Biochemist: The target is a VRR-NUC domain-containing protein from Sphingomonadaceae.

Target sequence: MSEIAIQTRFRARVKMLCPAVSVVAIPNAGKRTRGAAAQVKREGLSAGFPDVMCLWSHGNDPANVEPRIAFIEFKATKGRMSENQSEWFERLARNGFDVSVQRDANEAIAWLRALGAPFLMMEAA

Starting minibinder: DEEFDDFFEDVFEDMDADDLEELLEDFKNVASSEDFYEFFSDDQLRFMKSLFFSRLDDLMEESDDEEKERLEKLNDEAEELYDRVLN

This is the structural model for those sequences.
Amino acid sequence: MSEIAIQTRFRARVKMLCPAVSVVAIPNAGKRTRGAAAQVKREGLSAGFPDVMCLWSHGNDPANVEPRIAFIEFKATKGRMSENQSEWFERLARNGFDVSVQRDANEAIAWLRALGAPFLMMEAA
Amino acid sequence: DEEFDDFFEDVFEDMDADDLEELLEDFKNVASSEDFYEFFSDDQLRFMKSLFFSRLDDLMEESDDEEKERLEKLNDEAEELYDRVLN
């Protein structure tokens, strides 16, 4: 399954199962003219940064919630991490952020669930 | 709503029978949540319903008799679910 297909399936399942989580794509790729490439570099585009971030609030008390951020790099089944991707992964992990590399949408969903994202589904019942 | 509708239009066009079963099972499970209607409007649910059955009909046209029986059971389950959530 291609990287974009896995990411799309993940976004669809989050919209269904855990709509309180915001999934925000981080555009890092695409062919650009020399002028457009210079423009996005000045705007702070950083090669190898994860494909998406997931945002939600953790906590049972509406008056006392903790904001949460998790980063996901999606790869095709046999896709390899680039050097820039590996450096960003290590940097984010070292700074205490939740970050993962995911080759399967269902595994990515399971990872979010393990992080405590507020899923609507009561699976363990 | 326009982002929701556009996204799912693309998603449903590539779904096979296994995908539709998974989606329906997910939806069945979340429909019992207290917060379900906080996140899903009637317009979104009606749009999802139309996409689901349109795709299901396309798959049934392409299927042999055994697969059609599977898809007919899925159709019955989906009609029951969408009737329940749309009142």

Structural biologist: However believable they seem, the structures and binding effects here are all computed, not measured.

Biochemist: What does M48Q do to the binder?

Structural biologist: It is expected to hurt binding. M48, in the binder's fourth helix, rests against the target's M16. With glutamine there, the complex cannot be modelled reliably, so there are no new contacts to read. A polar amide is probably a poor partner for a greasy methionine. The starting design remains the baseline.

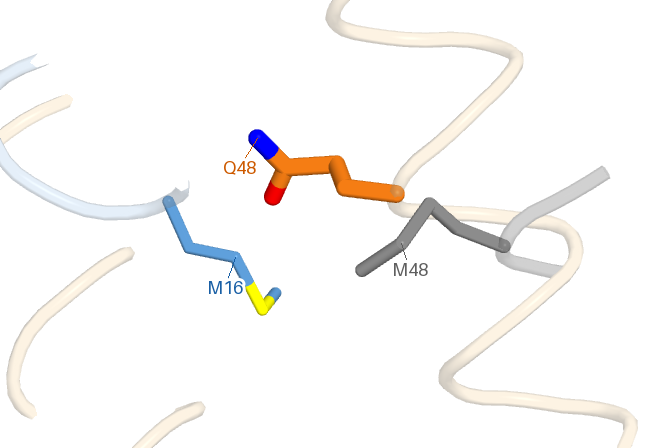
M48Q beside the target's M16, with the old side chain in gray, the new one in orange and target residues in blue. Here and below, any dashes link polar atoms that lie close in one sampled model; only those that persist from model to model count as bonds in the text.

Biochemist: And D35R, in the binder's third helix?

Structural biologist: That one is expected to help a great deal, and it becomes the baseline. Aspartate and arginine both only graze the target's L120, so direct contact does not explain the gain. Elsewhere, the binder's E22 picks up a salt bridge to the target's R13. Reversing a charge on this very acidic binder might steady its fold, but that is conjecture.

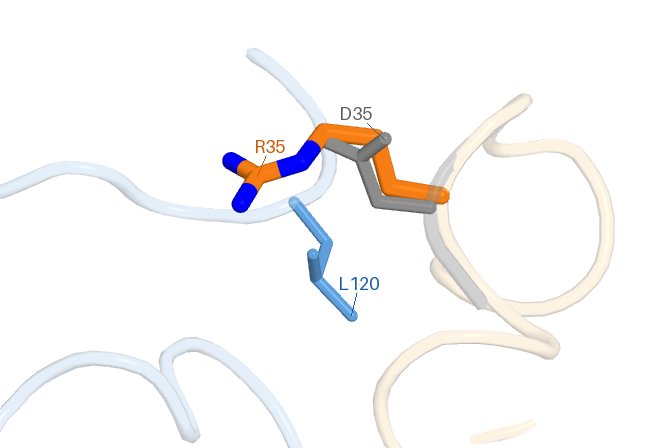
D35R near the target's L120.

Biochemist: What about F8W together with N29E?

Structural biologist: The pair is expected to help, so both are carried forward. In the first helix, W8 keeps phenylalanine's contacts with the target's A12 and K15 but leaves M16, which the binder's V30 now reaches. In the second helix, N29 only brushes the target's M121, whereas E29 lies against it and forms a salt bridge with the target's R113. That charge pair is an appealing explanation, though neither mutation is tested alone.

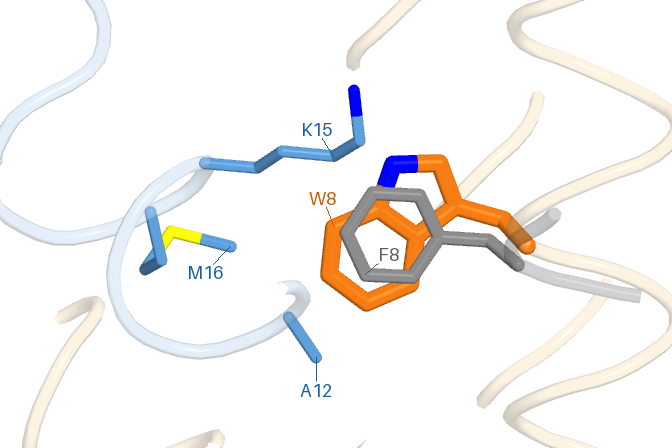
F8W with the target's A12, K15 and M16.

Biochemist: How does E22H compare with that baseline?

Structural biologist: No real change is expected, and the baseline keeps its glutamate. E22, in the second helix, forms salt bridges with the target's R9 and R13. Histidine gives them up and just skims the target's N106. Meanwhile the binder's D19 pairs with R9 and the backbone of its D14 hydrogen-bonds to the same arginine, which may make up for the loss.

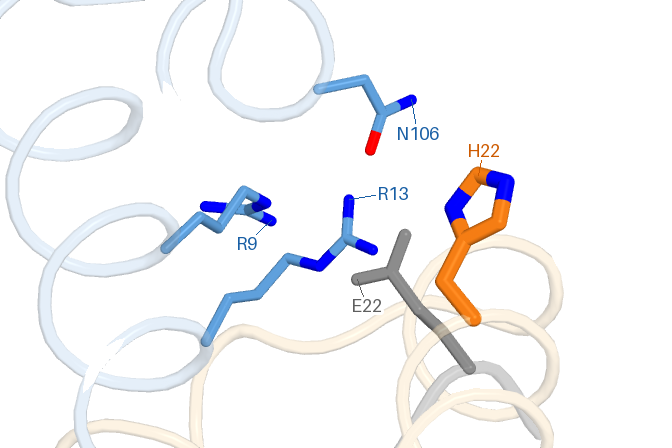
E22H among the target's R9, R13 and N106.

Biochemist: Suppose the binder carries S33I and F39L.

Structural biologist: That mutant is expected to hurt badly and is dropped. S33, in a loop, hydrogen-bonds to the backbone of the target's L120. Isoleucine still touches L120 and M121 but has no hydroxyl to offer. F39, in the third helix, covers the target's P19, A20 and L120, and the smaller leucine misses A20. The salt bridge from the binder's E29 to R113 also goes, and I cannot divide the blame between the mutations.

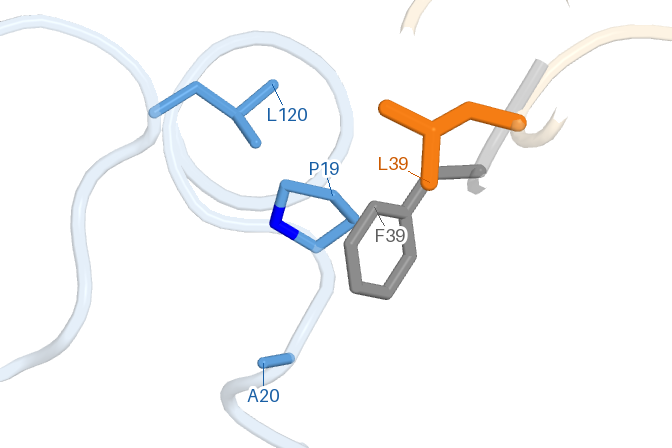
F39L with the target's P19, A20 and L120.

Biochemist: What happens with F39W and F40D?

Structural biologist: Together they are expected to hurt severely, so neither is kept. Tryptophan leaves the patch formed by the target's P19, A20 and L120, turning to M16 and hydrogen-bonding to its backbone. F40, in a binder loop, lies against the target's M16 and P19, while aspartate makes no lasting contact. The binder's M48 loses M16 too. New hydrogen bonds appear elsewhere, but they seem a poor exchange for so much nonpolar contact.

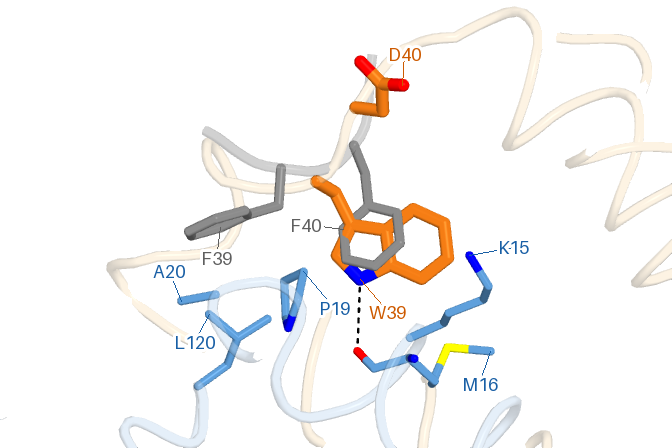
F39W and F40D with the target's K15, M16, P19, A20 and L120.

Biochemist: And R35N combined with F39H?

Structural biologist: This combination is expected to hurt, leaving the baseline as it is. Asparagine, like arginine, hardly reaches the target's L120. Histidine keeps the target's P19 and L120 but loses A20, and the binder's W8 comes away from K15. A smaller, more polar ring may suit that nonpolar patch less well, although removing the arginine that helped earlier could matter as much.

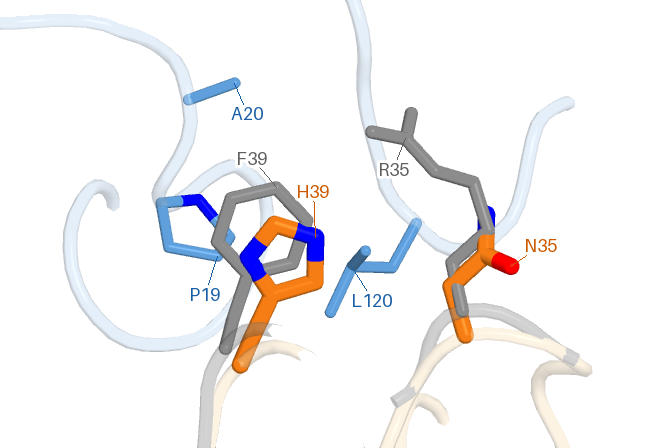
F39H and R35N near the target's P19, A20 and L120.

Biochemist: What does F39Y do on its own?

Structural biologist: Tyrosine is expected to help, and this mutant is the new baseline. Its ring stays on the target's P19 and A20 and releases L120, while the binder's F36 settles against L120 and M16. The target's R9 also switches partners, from the binder's E22 to D19. No hydrogen bond shows up for the added hydroxyl, so I suspect the benefit comes from the way the neighboring rings share the surface.

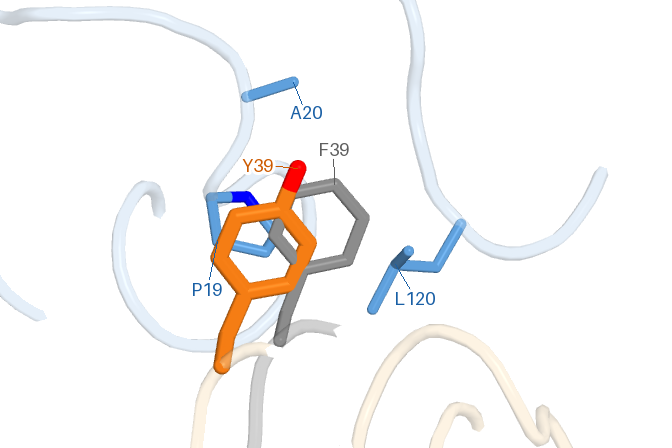
F39Y with the target's P19, A20 and L120.

Biochemist: How does the binder fare with D26F and Y39M?

Structural biologist: They are expected to hurt greatly and are set aside. In the baseline, D26 in the second helix forms a salt bridge with the target's R13 and touches L17, while Y39 covers P19 and A20. The mutant yields no trustworthy model of the complex. Losing either the charge or the flat ring could be responsible.

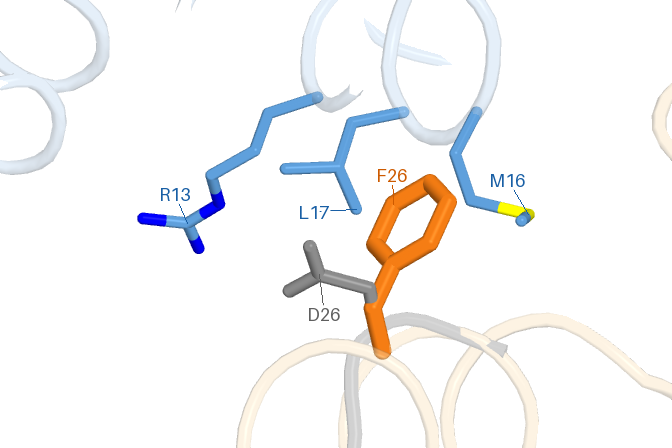
D26F near the target's R13, M16 and L17, with the mutant laid onto the earlier design's pose.

Biochemist: What about D26E alone?

Structural biologist: It is expected to hurt a lot, so aspartate stays. Glutamate still pairs with the target's R13 and touches L17. Despite some new contacts from the third helix, though, the binder's E29 loses its salt bridge to R113 and its F36 comes off M16. My inference is that this position needs a short side chain as well as a negative charge, with even one extra methylene unsettling the neighbors.

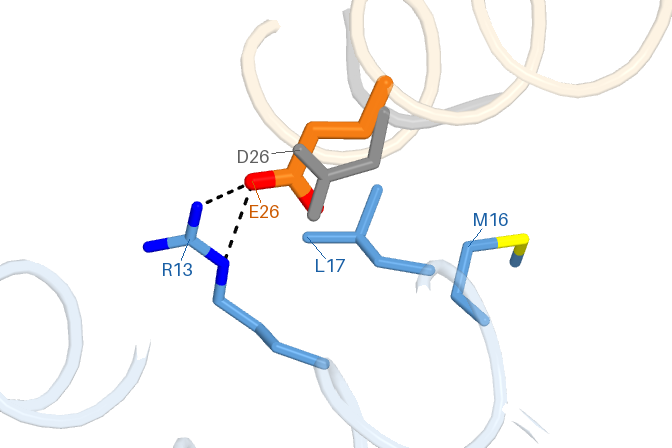
D26E with the target's R13, M16 and L17.

Biochemist: And D19Y, also in the second helix?

Structural biologist: The tyrosine is expected to hurt and is not retained. D19 makes a salt bridge with the target's R9, and the ring can lean on that arginine but cannot balance its charge. Farther away, the binder's F36 loses the target's M16 and L120, though M48 and Y39 pick them up. An acid appears to be the better partner for R9.

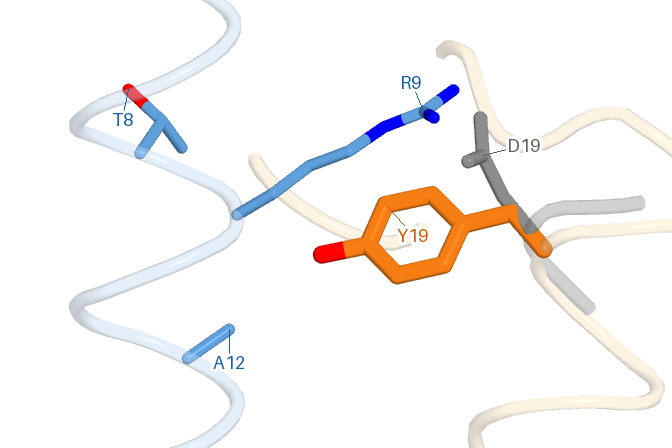
D19Y near the target's T8, R9 and A12.

Biochemist: What is the effect of E62T?

Structural biologist: Binding is expected to stay about the same, and the baseline stands. This position in the binder's fourth helix has no persistent contact with the target as either glutamate or threonine, which probably explains the indifference.

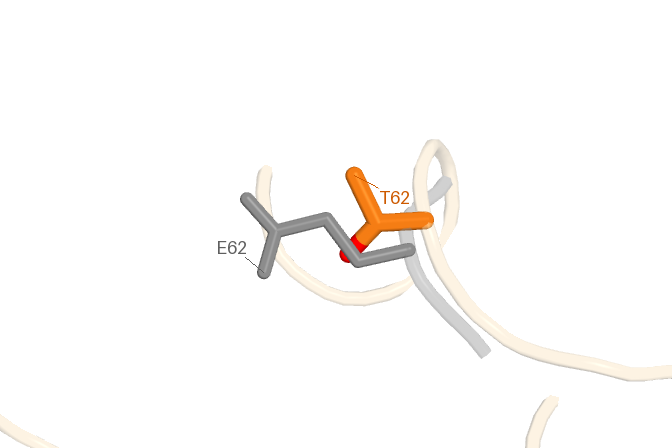
E62T, with no target residue close enough to be drawn.

Biochemist: Take F7D with Y39F.

Structural biologist: The expected net effect is neutral, so neither is adopted. F7, in the first helix, lies along the target's R11, A12 and K15, and aspartate trades that for a salt bridge with K15. Phenylalanine at the binder's position 39 again covers P19, A20 and L120. Since tyrosine was favored there earlier, D7 might be offsetting a loss, but the pair cannot establish that.

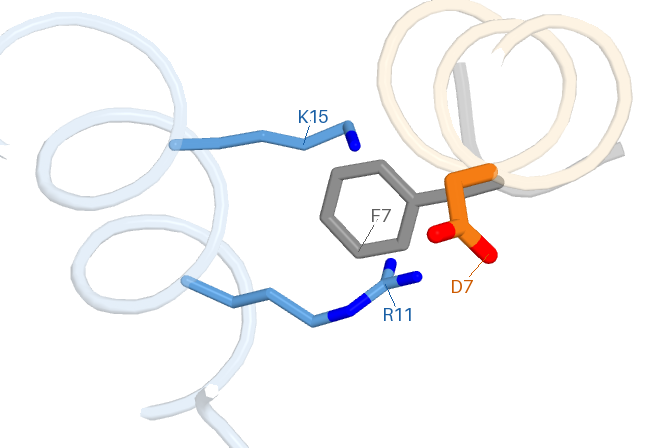
F7D with the target's R11 and K15, the old binder laid onto the new pose.

Biochemist: What about E22Q with D43S?

Structural biologist: These are expected to help, and both enter the baseline. Q22 still lies against the target's R13, without the salt bridge, while the binder's D26 keeps its own bridge to that arginine. The binder's D14 and D19 gain contacts with R9. Position 43, in the fourth helix, stays clear of the target before and after. Each mutation removes a negative charge, which might ease repulsion within the binder, but E22H is neutral and neither mutation here can be credited separately.

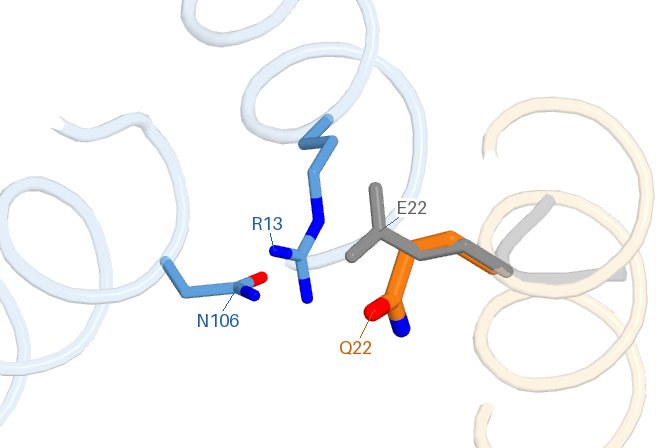
E22Q near the target's R13 and N106.

Biochemist: Does E21Q make a difference?

Structural biologist: It is expected to make essentially none, and it is not carried forward. Neither side chain at this second-helix position engages the target. The binder's F27 regains the target's M16 and its S33 loses M121, with no apparent net effect. Evidently, removing an acid is not always enough to help.

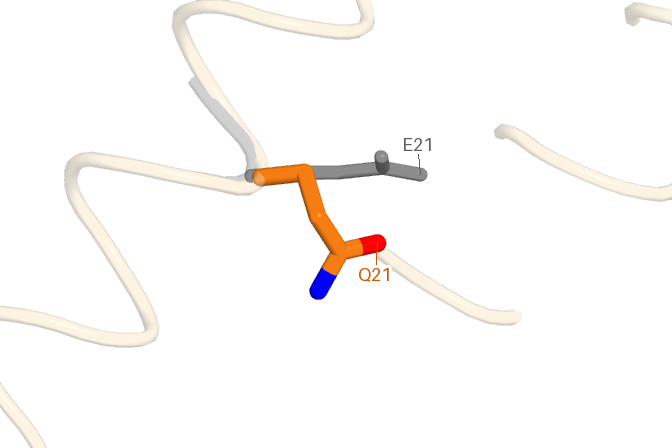
E21Q, with no target residue near enough to show.

Biochemist: What does V30F do?

Structural biologist: Phenylalanine is expected to hurt here, so the valine remains. V30, in the second helix, fits against the target's L17 and L120. The ring keeps L120 but exchanges L17 for M16, and the binder's F36 loses L120. Although other binder residues gain contacts with M16 and L17, the larger side chain probably crowds a spot that valine already fills well.

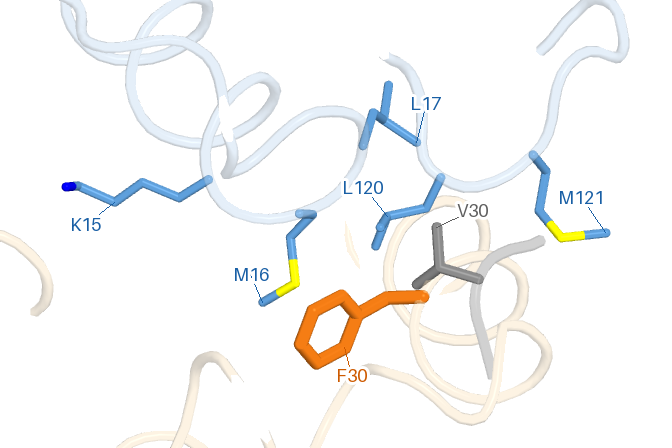
V30F among the target's K15, M16, L17, L120 and M121.

Biochemist: And F36Y?

Structural biologist: Adding that hydroxyl is expected to hurt, and the baseline is unchanged. F36, in the third helix, sits against the target's M16 and L120, whereas tyrosine loses M16 and only grazes L120. The binder's S33 regains its hydrogen bond to the L120 backbone, but its W8 and F40 both lose the target's K15. The substitution that helps at position 39 may be too polar or too long between these hydrophobic side chains.

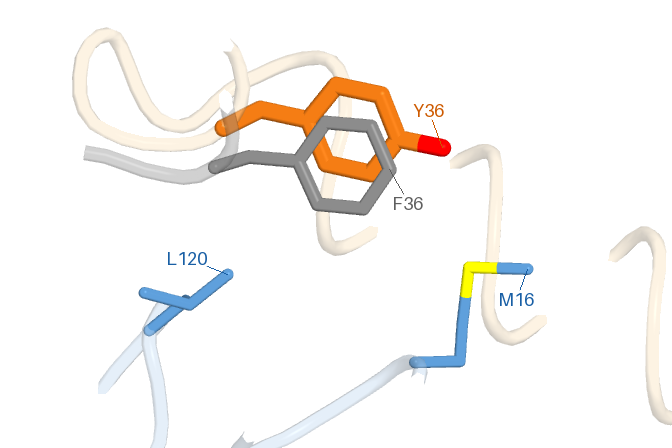
F36Y with the target's M16 and L120.

Biochemist: How about E25D?

Structural biologist: The expected outcome is little or no change, so the baseline holds. Neither acid at this second-helix position keeps up contact with the target, and the only loss is between the binder's S33 and the target's M121. Side-chain length seems to matter much less here than next door at position 26.

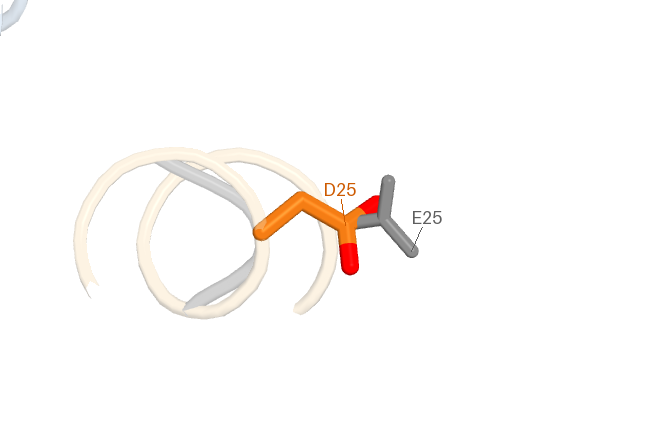
E25D, with no target residue within drawing range.

Biochemist: Which design comes out best overall?

Structural biologist: The one carrying F8W, E22Q, N29E, D35R, F39Y and D43S. It is predicted to bind far better than the starting design, and its interface is modelled with confidence.

Final sequence: DEEFDDFWEDVFEDMDADDLEQLLEDFKEVASSERFYEYFSDSQLRFMKSLFFSRLDDLMEESDDEEKERLEKLNDEAEELYDRVLN

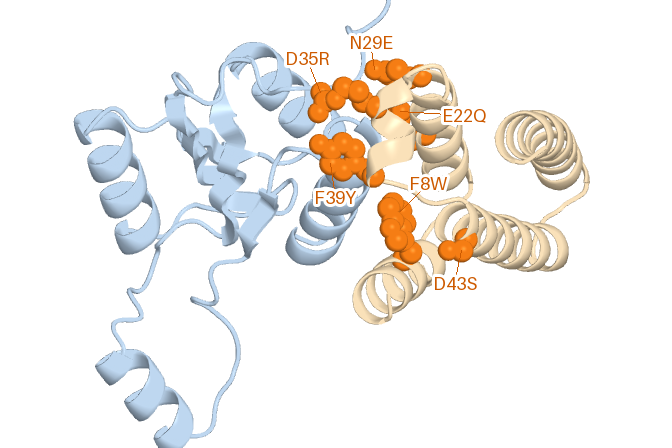
The whole final complex, with the target in pale blue, the binder in pale orange and the side chains that differ from the start as orange spheres.

Biochemist: So what does this target want from a binder?

Structural biologist: The predictions favor well-fitted hydrophobic side chains over the target's M16, L17, P19, A20 and L120. On the binder, that means a compact valine at 30, phenylalanine at 36 and tyrosine at 39, with L23 and F40 also meeting M16 and methionine preferred to glutamine at 48. F7, W8 and V11 cover the area around the target's A12 and K15, though the ring at 7 may be replaceable.

They also favor acids facing the target's arginines: D19 for R9, the short D26 for R13 and, less certainly, E29 for R113. Position 22 needs no charge, and arginine is strongly preferred to aspartate at 35, for reasons the contacts leave open. Positions 21, 25 and 62 tolerate the changes tried.

The changes they disfavor are lengthening D26, replacing D19 with a ring, putting bulk at 30 and adding a hydroxyl at 36. Leucine, tryptophan, histidine or methionine at 39, isoleucine at 33 and aspartate at 40 also look best avoided, although each appears only alongside another mutation.